Interviewer: The target is a bacterial orphan protein: MKKTIALTHPKIKTARLVDSIKHDIKKYLGRERRKALPEGTDYWTFDCQFGATQETAVEVFTSEINKKIDEAVEQELTGFYVEILARAAAHKPKTDTTQND

The starting binder is a nanobody, numbered sequentially along its chain: EVQLVESGGGLVQPGRSLTLSCAASGFTSSIDEMGWYRQAPGKQRELVAAIGWFSYRYADSVKGRFTISRDNAKNSIYLQMNSLRPEDTALYYCAAKEDDSDFKYWGQGTQVTVSS

Predicted complex (target, then binder):
């Protein structure tokens, strides 16, 4: 999904609108994670971008999206751009490590 | 009271287009998701398209031909139906839900008939 989302509504308070947007994003991620994986892959991951506009969007982690929405509200933006693209991935085999950092 | 009112159905030739509209009223909270279902005679009701605040989804049979949209200011959704086929003939229902449950609110339906 790639979308520019409004943070204002004529009849819905911004706080309620933000809760609805966050909920829909969570539902979208859940649906994508439940899709059948291509052969040779182990899980779904996501490539995400966020910005005030598509042209200013920067890469973010999926876990940062809700915080970025809250920051956009604090900055009094009237909208934002978000991009969430599912990508099938595989776990890397461990080759020679006996410790975790 | 919550009401969903569909319009835009009719009789059209194959390959033509129609736009369905659904106006929602009487909601006291934000609508979580709205969508279109259809039911042909002797078949189960099936989802055609649904739209939330971020996401949208389509039945595989309509992808690339149908487009769902939402007018936030009017609490309305639209279904642009292009390249209509006889198998698209059905009663089309607008549906809505306020939370993560199943679609709770339903319109009366608008008939779409695609016939040569």
């Amino acid at each position: 999904m790639k979308k520019t989302i409004a943070l204002t509504h004529p009849k819905i308070k911004t706080a309620r609108l933000v809760d609805s947007i966050k909920h829909d994003i969570k539902k979208y991620l859940g649906r994508e994670r439940r899709k059948a994986l291509p052969e040779g892959t182990d899980y779904w991951t996501f490539d995400c971008q966020f910005g005030a506009t598509q042209e200013t969007a920067v890469e973010v982690f999926t876990s940062e999206i809700n915080k970025k929405i809250d920051e956009a509200v604090e900055q009094e933006l009237t909208g934002f751009y978000v991009e969430i693209l599912a990508r099938a991935a595989a776990h890397k085999p461990k080759t020679d490590t006996t410790q975790n950092d | 009271e919550v009401q969903l009112v569909e319009s835009g159905g009719g009789l059209v030739q194959p390959g033509r287009s129609l736009t369905l509209s659904c106006a929602a009223s009487g909601f006291t909270s934000s609508i979580d998701e709205m969508g279109w279902y259809r039911q042909a005679p002797g078949k189960q009701r099936e989802l055609v398209a649904a739209i939330g605040w971020f996401s949208y989804r389509y039945a595989d049979s309509v992808k690339g031909r149908f487009t769902i949209s939402r007018d936030n200011a009017k609490n309305s959704i639209y279904l642009q139906m292009n390249s209509l086929r006889p198998e698209d003939t059905a009663l089309y229902y607008c549906a809505a839900k306020e939370d993560d449950s199943d679609f709770k609110y339903w319109g009366q339906g608008t008939q779409v008939t695609v016939s040569s």

Designer: Every structure and outcome here is a computed prediction, not a measurement.

Interviewer: What would you expect from the first trial, p.Gly52Glu/p.Trp53Phe, in the binder's CDR2 loop?

Designer: Expect much weaker binding. Trp53 rests against the target's His9, Ile12, Leu17, Ser20 and Ile21, while Gly52 grazes its Lys3 and Asp24. The variant has no reliable predicted placement. A smaller ring may cover that largely hydrophobic patch poorly, and glutamate may repel Asp24, but the effects cannot be separated.

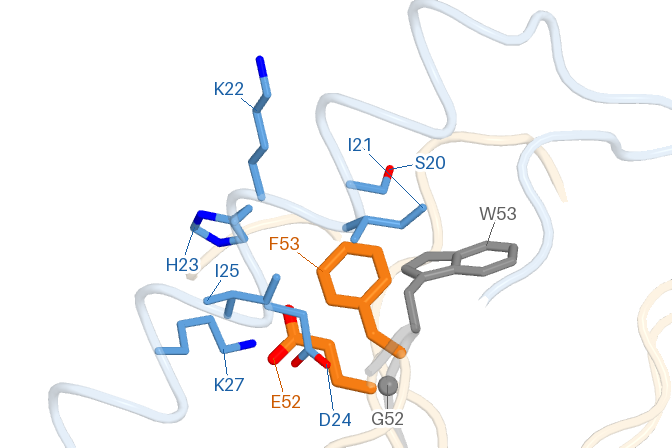
The p.Gly52Glu/p.Trp53Phe variant on the earlier pose, with old side chains gray, new ones orange and target residues, including Ser20, Ile21 and Asp24, blue. The close-ups each come from a single predicted structure, whose polar contacts are dashed; the text counts only contacts that most of the models share.

Interviewer: Pick the word for binding with p.Phe54Trp: stronger or weaker?

Designer: Weaker, by a large predicted margin. Phe54 nestles among the target's Met1, Lys3, Ile5, Asp24, Ile25, Tyr28, Val82 and Ile84, with backbone hydrogen bonds to Lys3 and Asp24. Tryptophan yields no dependable complex, perhaps because it is too bulky for this pocket between helix and strands.

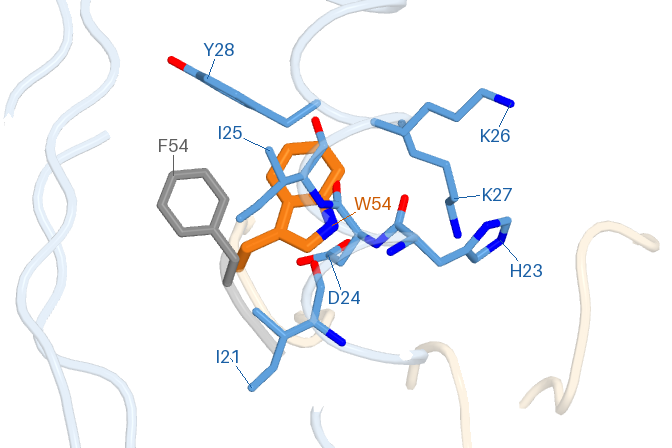
The p.Phe54Trp replacement on the earlier pose, beside target Asp24, Ile25 and Tyr28.

Interviewer: Would p.Phe54Lys/p.Ser55Leu hurt the binder's grip?

Designer: Yes, predicted binding falls sharply, and the binder's position becomes uncertain. Ser55 hydrogen-bonds to the target's Asp24 and Arg31 and leans on its Tyr28. Leucine has no hydroxyl for such bonds, while lysine would bring a charge into Phe54's oily pocket. Either could be responsible.

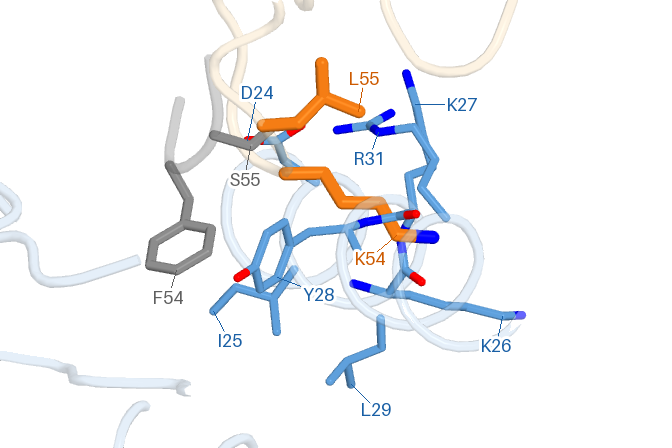
The p.Phe54Lys/p.Ser55Leu variant on the earlier pose, near target Asp24, Tyr28 and Arg31.

Interviewer: What would you expect from p.Asp32Ile, in CDR1?

Designer: Expect far weaker binding. Asp32 forms a salt bridge with target Lys27, which isoleucine cannot do, and no trustworthy arrangement emerges. In this particular sequence, the bridge may help hold the binder in place.

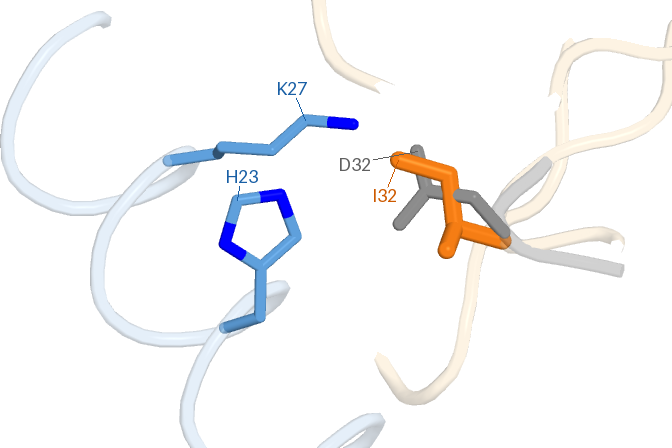
The p.Asp32Ile replacement on the earlier pose, with target His23 and Lys27.

Interviewer: Stronger or weaker with p.Phe54Tyr/p.Lys104Tyr?

Designer: Much weaker in the prediction, with no settled binding position. The binder's Lys104, in CDR3, has no lasting contact with the target, whereas tyrosine at 54 would add a polar hydroxyl to a mostly nonpolar pocket. That makes 54 the likelier cause, though this trial does not isolate it.

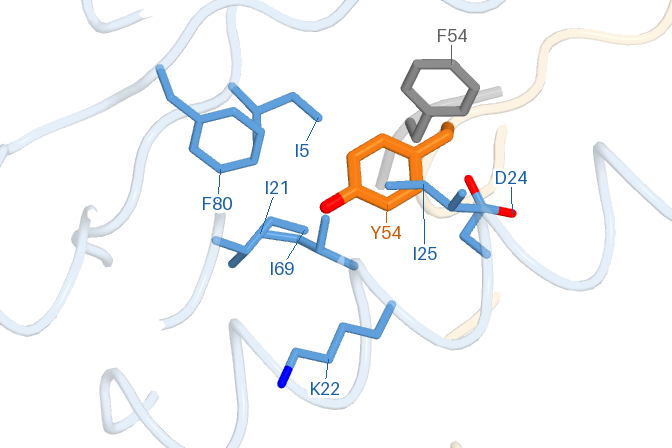
The p.Phe54Tyr replacement on the earlier pose, among target Ile5, Ile21, Ile25 and Phe80.

Interviewer: Would p.Ser29Asp/p.Ser55Gly loosen the grip?

Designer: Yes, modelled binding weakens greatly, leaving no credible complex. Ser29, in CDR1, only brushes target Arg16. Glycine at 55 removes the side chain that bonds to the target's Asp24 and Arg31 and may make the loop floppier, although the aspartate could also contribute.

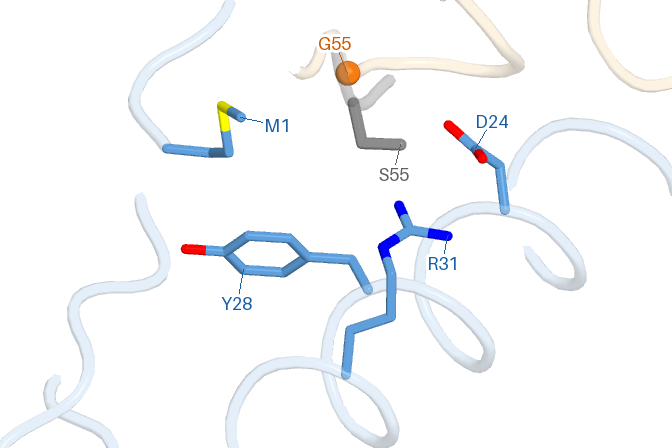
The p.Ser55Gly replacement on the earlier pose, facing target Asp24, Tyr28 and Arg31.

Interviewer: What would you expect if p.Tyr56Ser were applied to CDR2?

Designer: Expect much stronger binding. Tyr56 lies against target Met1, whereas serine only skims Met1 and Lys3. The binder's framework residue Asn72 also loses its backbone hydrogen bond to target His9. These losses do not explain the gain; possibly the large ring hinders the loop's seating. This becomes the best design so far, and Ser56 carries forward.

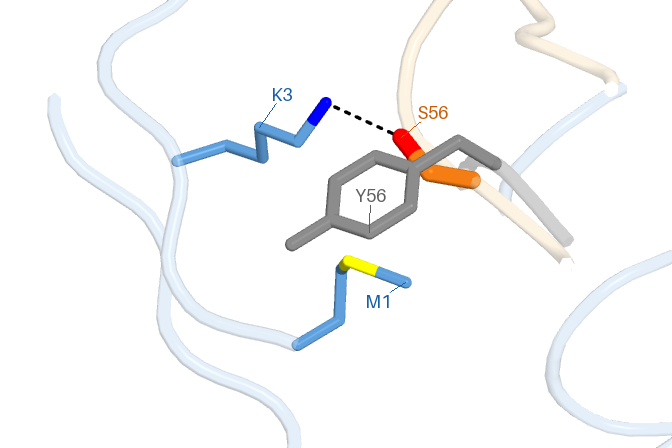
The p.Tyr56Ser replacement beside target Met1 and Lys3.

Interviewer: On that background, is p.Phe54Tyr/p.Ser55Arg stronger or weaker?

Designer: Far weaker, as predicted, and the binder cannot be placed with confidence. Tyrosine again adds a hydroxyl where Phe54 sits among hydrophobic side chains. Arginine replaces a compact hydrogen-bonding serine with a long, positive side chain near target Arg31. Both are plausible liabilities.

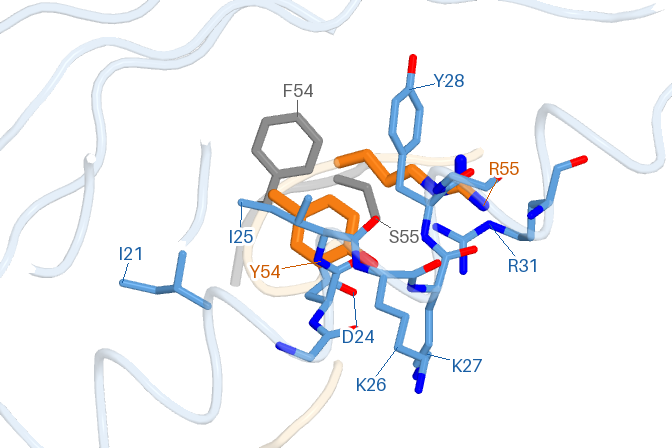
The p.Phe54Tyr/p.Ser55Arg variant on the earlier pose, near target Asp24, Ile25, Tyr28 and Arg31.

Interviewer: Would p.Phe27Gln/p.Asp32Ile, both in CDR1, hurt binding?

Designer: No, predicted binding improves. In the best design so far, binder Phe27 presses against the target's His9 and Ile12; glutamine makes no persistent contact. Ile32 trades the salt bridge for a light touch on target His23 and Lys27, and binder Phe54 loses its backbone hydrogen bond to target Lys3.

Interviewer: How does that square with p.Asp32Ile on its own?

Designer: The contacts do not account for it. Isoleucine now comes with Gln27 and Ser56, so its effect may depend on the surrounding sequence, or Gln27 may outweigh its cost. Both replacements carry forward with Ser56 in the new best design so far.

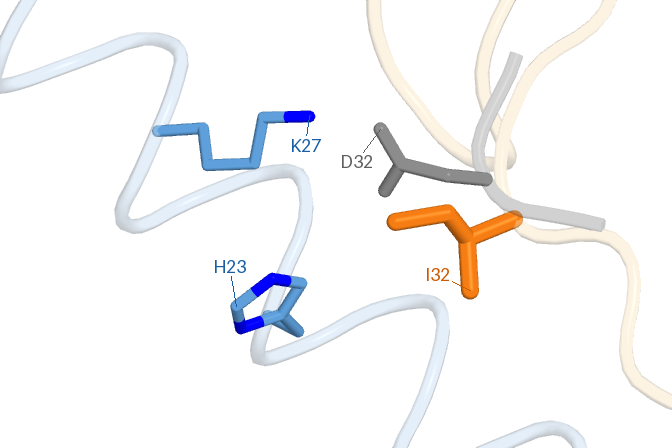
The p.Asp32Ile replacement beside target His23 and Lys27.

Interviewer: What would you expect from p.Gly52Lys/p.Trp53Leu?

Designer: Expect a steep loss of binding, with no clear docking position. Gly52 sits at the edge of target Asp24. Lysine might seem a good partner for that acid, but there may be no room for it. Leucine, meanwhile, offers the patch around target Leu17 and Ile21 less surface than tryptophan does.

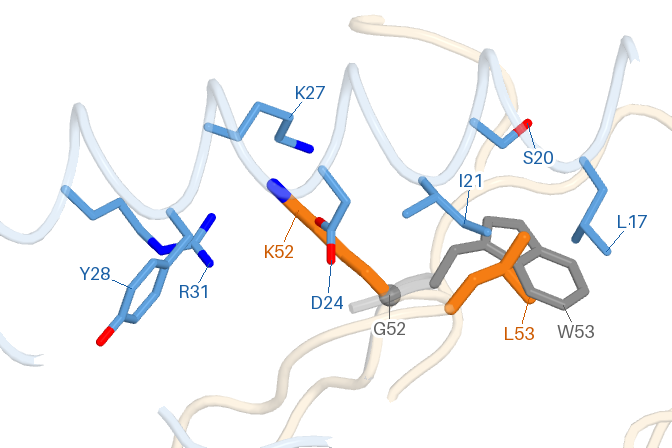
The p.Gly52Lys/p.Trp53Leu variant on the earlier pose, with target Leu17, Ser20, Ile21 and Asp24.

Interviewer: Pick the word for p.Glu33Tyr, in CDR1: stronger or weaker?

Designer: Weaker, and the predicted drop is large. Glu33 sits near target Asp24, a like charge. Tyrosine instead hydrogen-bonds to Asp24 and lies against it and His23, while binder Lys97 is no longer close to target Lys27. That all looks helpful, but binder Phe54 loses its packing against Asp24. The new ring may disturb how CDR2 sits.

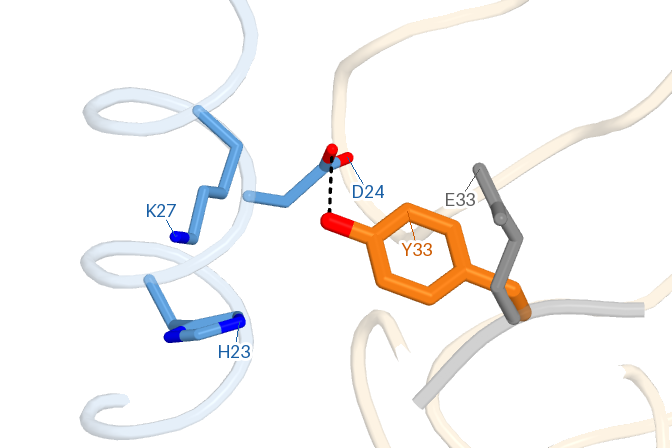
The p.Glu33Tyr replacement with target His23, Asp24 and Lys27.

Interviewer: Would p.Ser55Asp/p.Asp100Lys hurt the grip?

Designer: Yes, severely, according to the prediction, which finds no convincing complex. Asp100, in CDR3, hydrogen-bonds to target His23 and rests against target Lys27 in a salt bridge. Lysine there would face a positive charge, and aspartate at 55 would face the negative target Asp24. Repulsion at either site could explain the result.

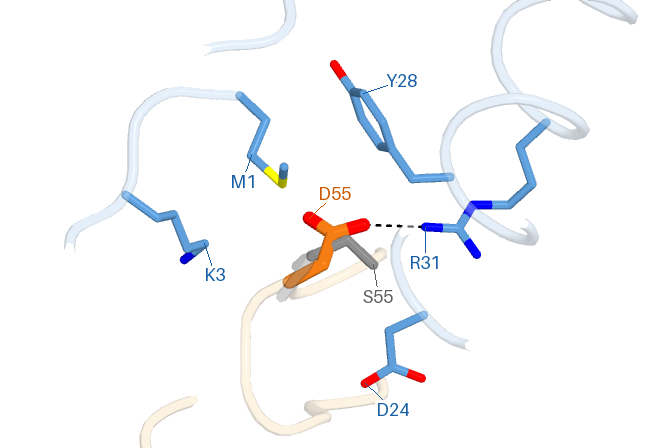
The p.Ser55Asp replacement near target Asp24, Tyr28 and Arg31.

Interviewer: What would you expect with p.Ile32Phe/p.Ser55Trp?

Designer: Expect far weaker binding, with the binder's placement unresolved. Ile32 only grazes the target's His23 and Lys27, so it has little contact to lose, though phenylalanine might crowd them. Tryptophan at 55 gives up serine's hydroxyl and probably struggles to fit beside target Tyr28 and Arg31.

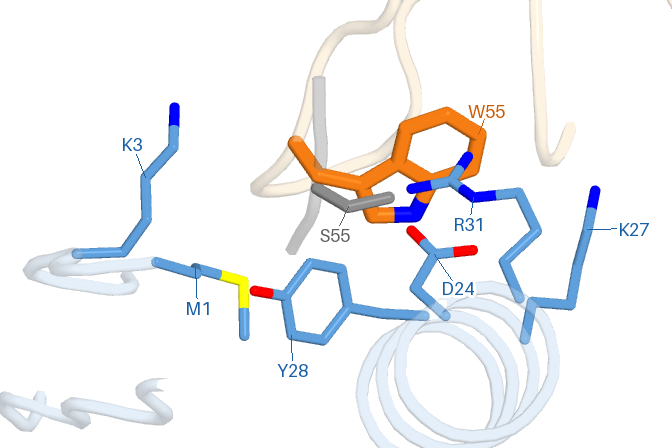
The p.Ser55Trp replacement among target Asp24, Lys27, Tyr28 and Arg31.

Interviewer: Stronger or weaker with p.Phe54Val?

Designer: Much weaker, as modelled. Valine still touches the target's Met1, Asp24 and Ile25, picks up Ile5 and Ile21, and regains the backbone hydrogen bond to Lys3. Binder Glu33 and Lys97 also lose their like-charge neighbours. However, the ring's packing against target Lys3, Tyr28, Val82 and Ile84 is gone. The pocket seems to need phenylalanine's reach and shape as well as its hydrophobicity.

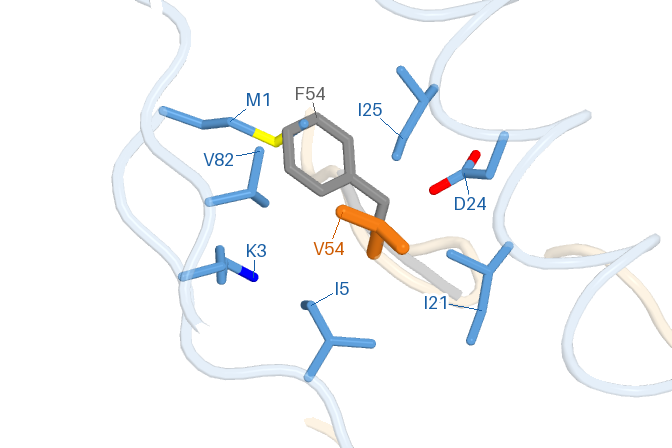
The p.Phe54Val replacement among target Met1, Ile5, Ile21, Ile25 and Val82.

Interviewer: Would p.Ser30Gly, in CDR1, hurt binding?

Designer: No, predicted binding holds about steady. In the best design so far, Ser30 makes only glancing contact with target Arg16, and glycine does the same, so the side chain appears to add little. The replacement is not carried forward.

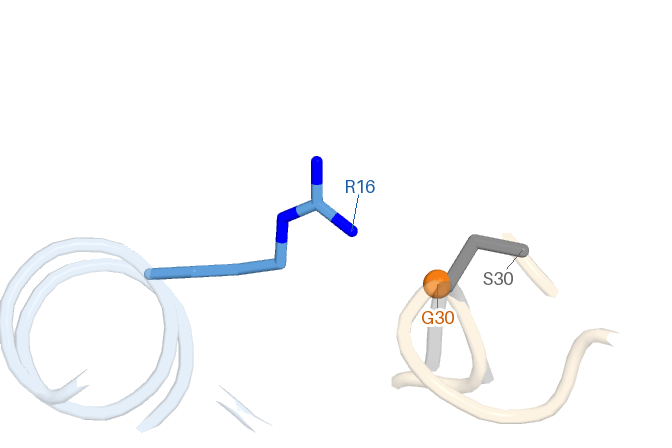
The p.Ser30Gly replacement beside target Arg16.

Interviewer: What would you expect from p.Ser30Thr/p.Asp100Arg?

Designer: Expect weaker binding. Threonine brushes target Arg16 just as serine does. Arginine at 100 keeps no steady hold on the target, giving up the hydrogen bond to His23 and the packing and salt bridge with Lys27. That loss is the likelier cause, although the replacements come together.

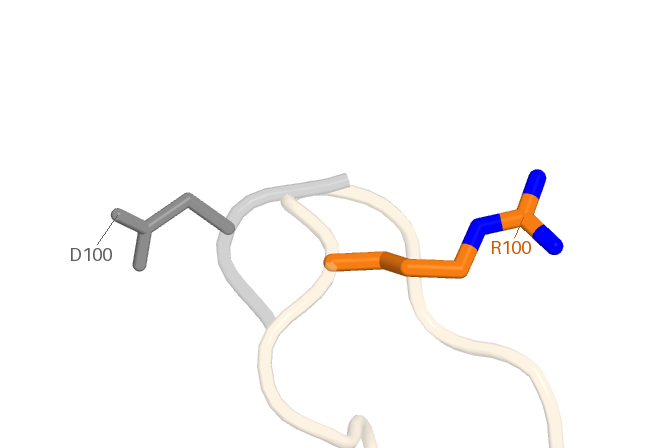
The p.Asp100Arg replacement, with the old binder laid onto the new pose and no target residue near enough to draw.

Interviewer: Which design is best overall?

Designer: The one carrying p.Phe27Gln/p.Asp32Ile/p.Tyr56Ser. It has a confidently modelled interface and is predicted to bind far better than the start. Its sequence is: EVQLVESGGGLVQPGRSLTLSCAASGQTSSIIEMGWYRQAPGKQRELVAAIGWFSSRYADSVKGRFTISRDNAKNSIYLQMNSLRPEDTALYYCAAKEDDSDFKYWGQGTQVTVSS

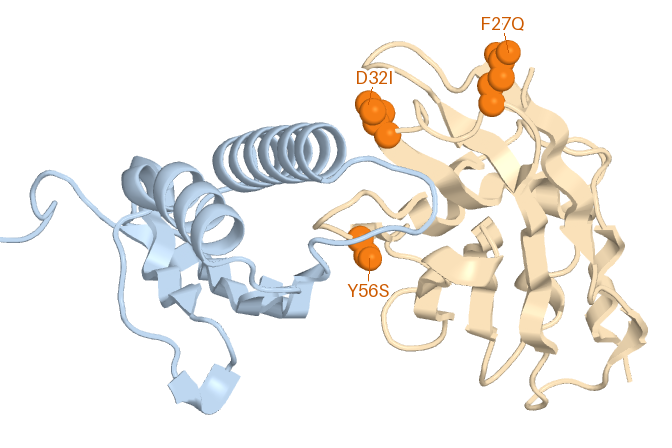
The whole final complex, with the target pale blue, the binder pale orange and the side chains that differ from the start as orange spheres.

Interviewer: So what does this target want from a binder?

Designer: The predictions favor an interface carried by CDR2. Trp53 spreads a broad ring over the target's His9, Ile12, Leu17, Ser20 and Ile21. Phe54 fills the pocket lined by target Met1, Ile25, Tyr28, Val82 and Ile84, where both larger tryptophan and smaller valine fare badly. Ser55 offers a small hydroxyl side chain to target Asp24 and Arg31. Beside these, the predictions favor glycine at binder position 52 and serine over tyrosine at 56, and in CDR3 an acidic Asp100 facing target His23 and Lys27. The evidence for 52, 53, 55 and 100 comes only from paired replacements, so it is less certain.

CDR1 appears more adaptable: position 30 accepts glycine, and the salt bridge at 32 is dispensable alongside Gln27 and Ser56. The predictions argue against extra bulk or charge at binder positions 52, 54 and 55, a positive charge at 100, and tyrosine at 33, however attractive its new contacts look.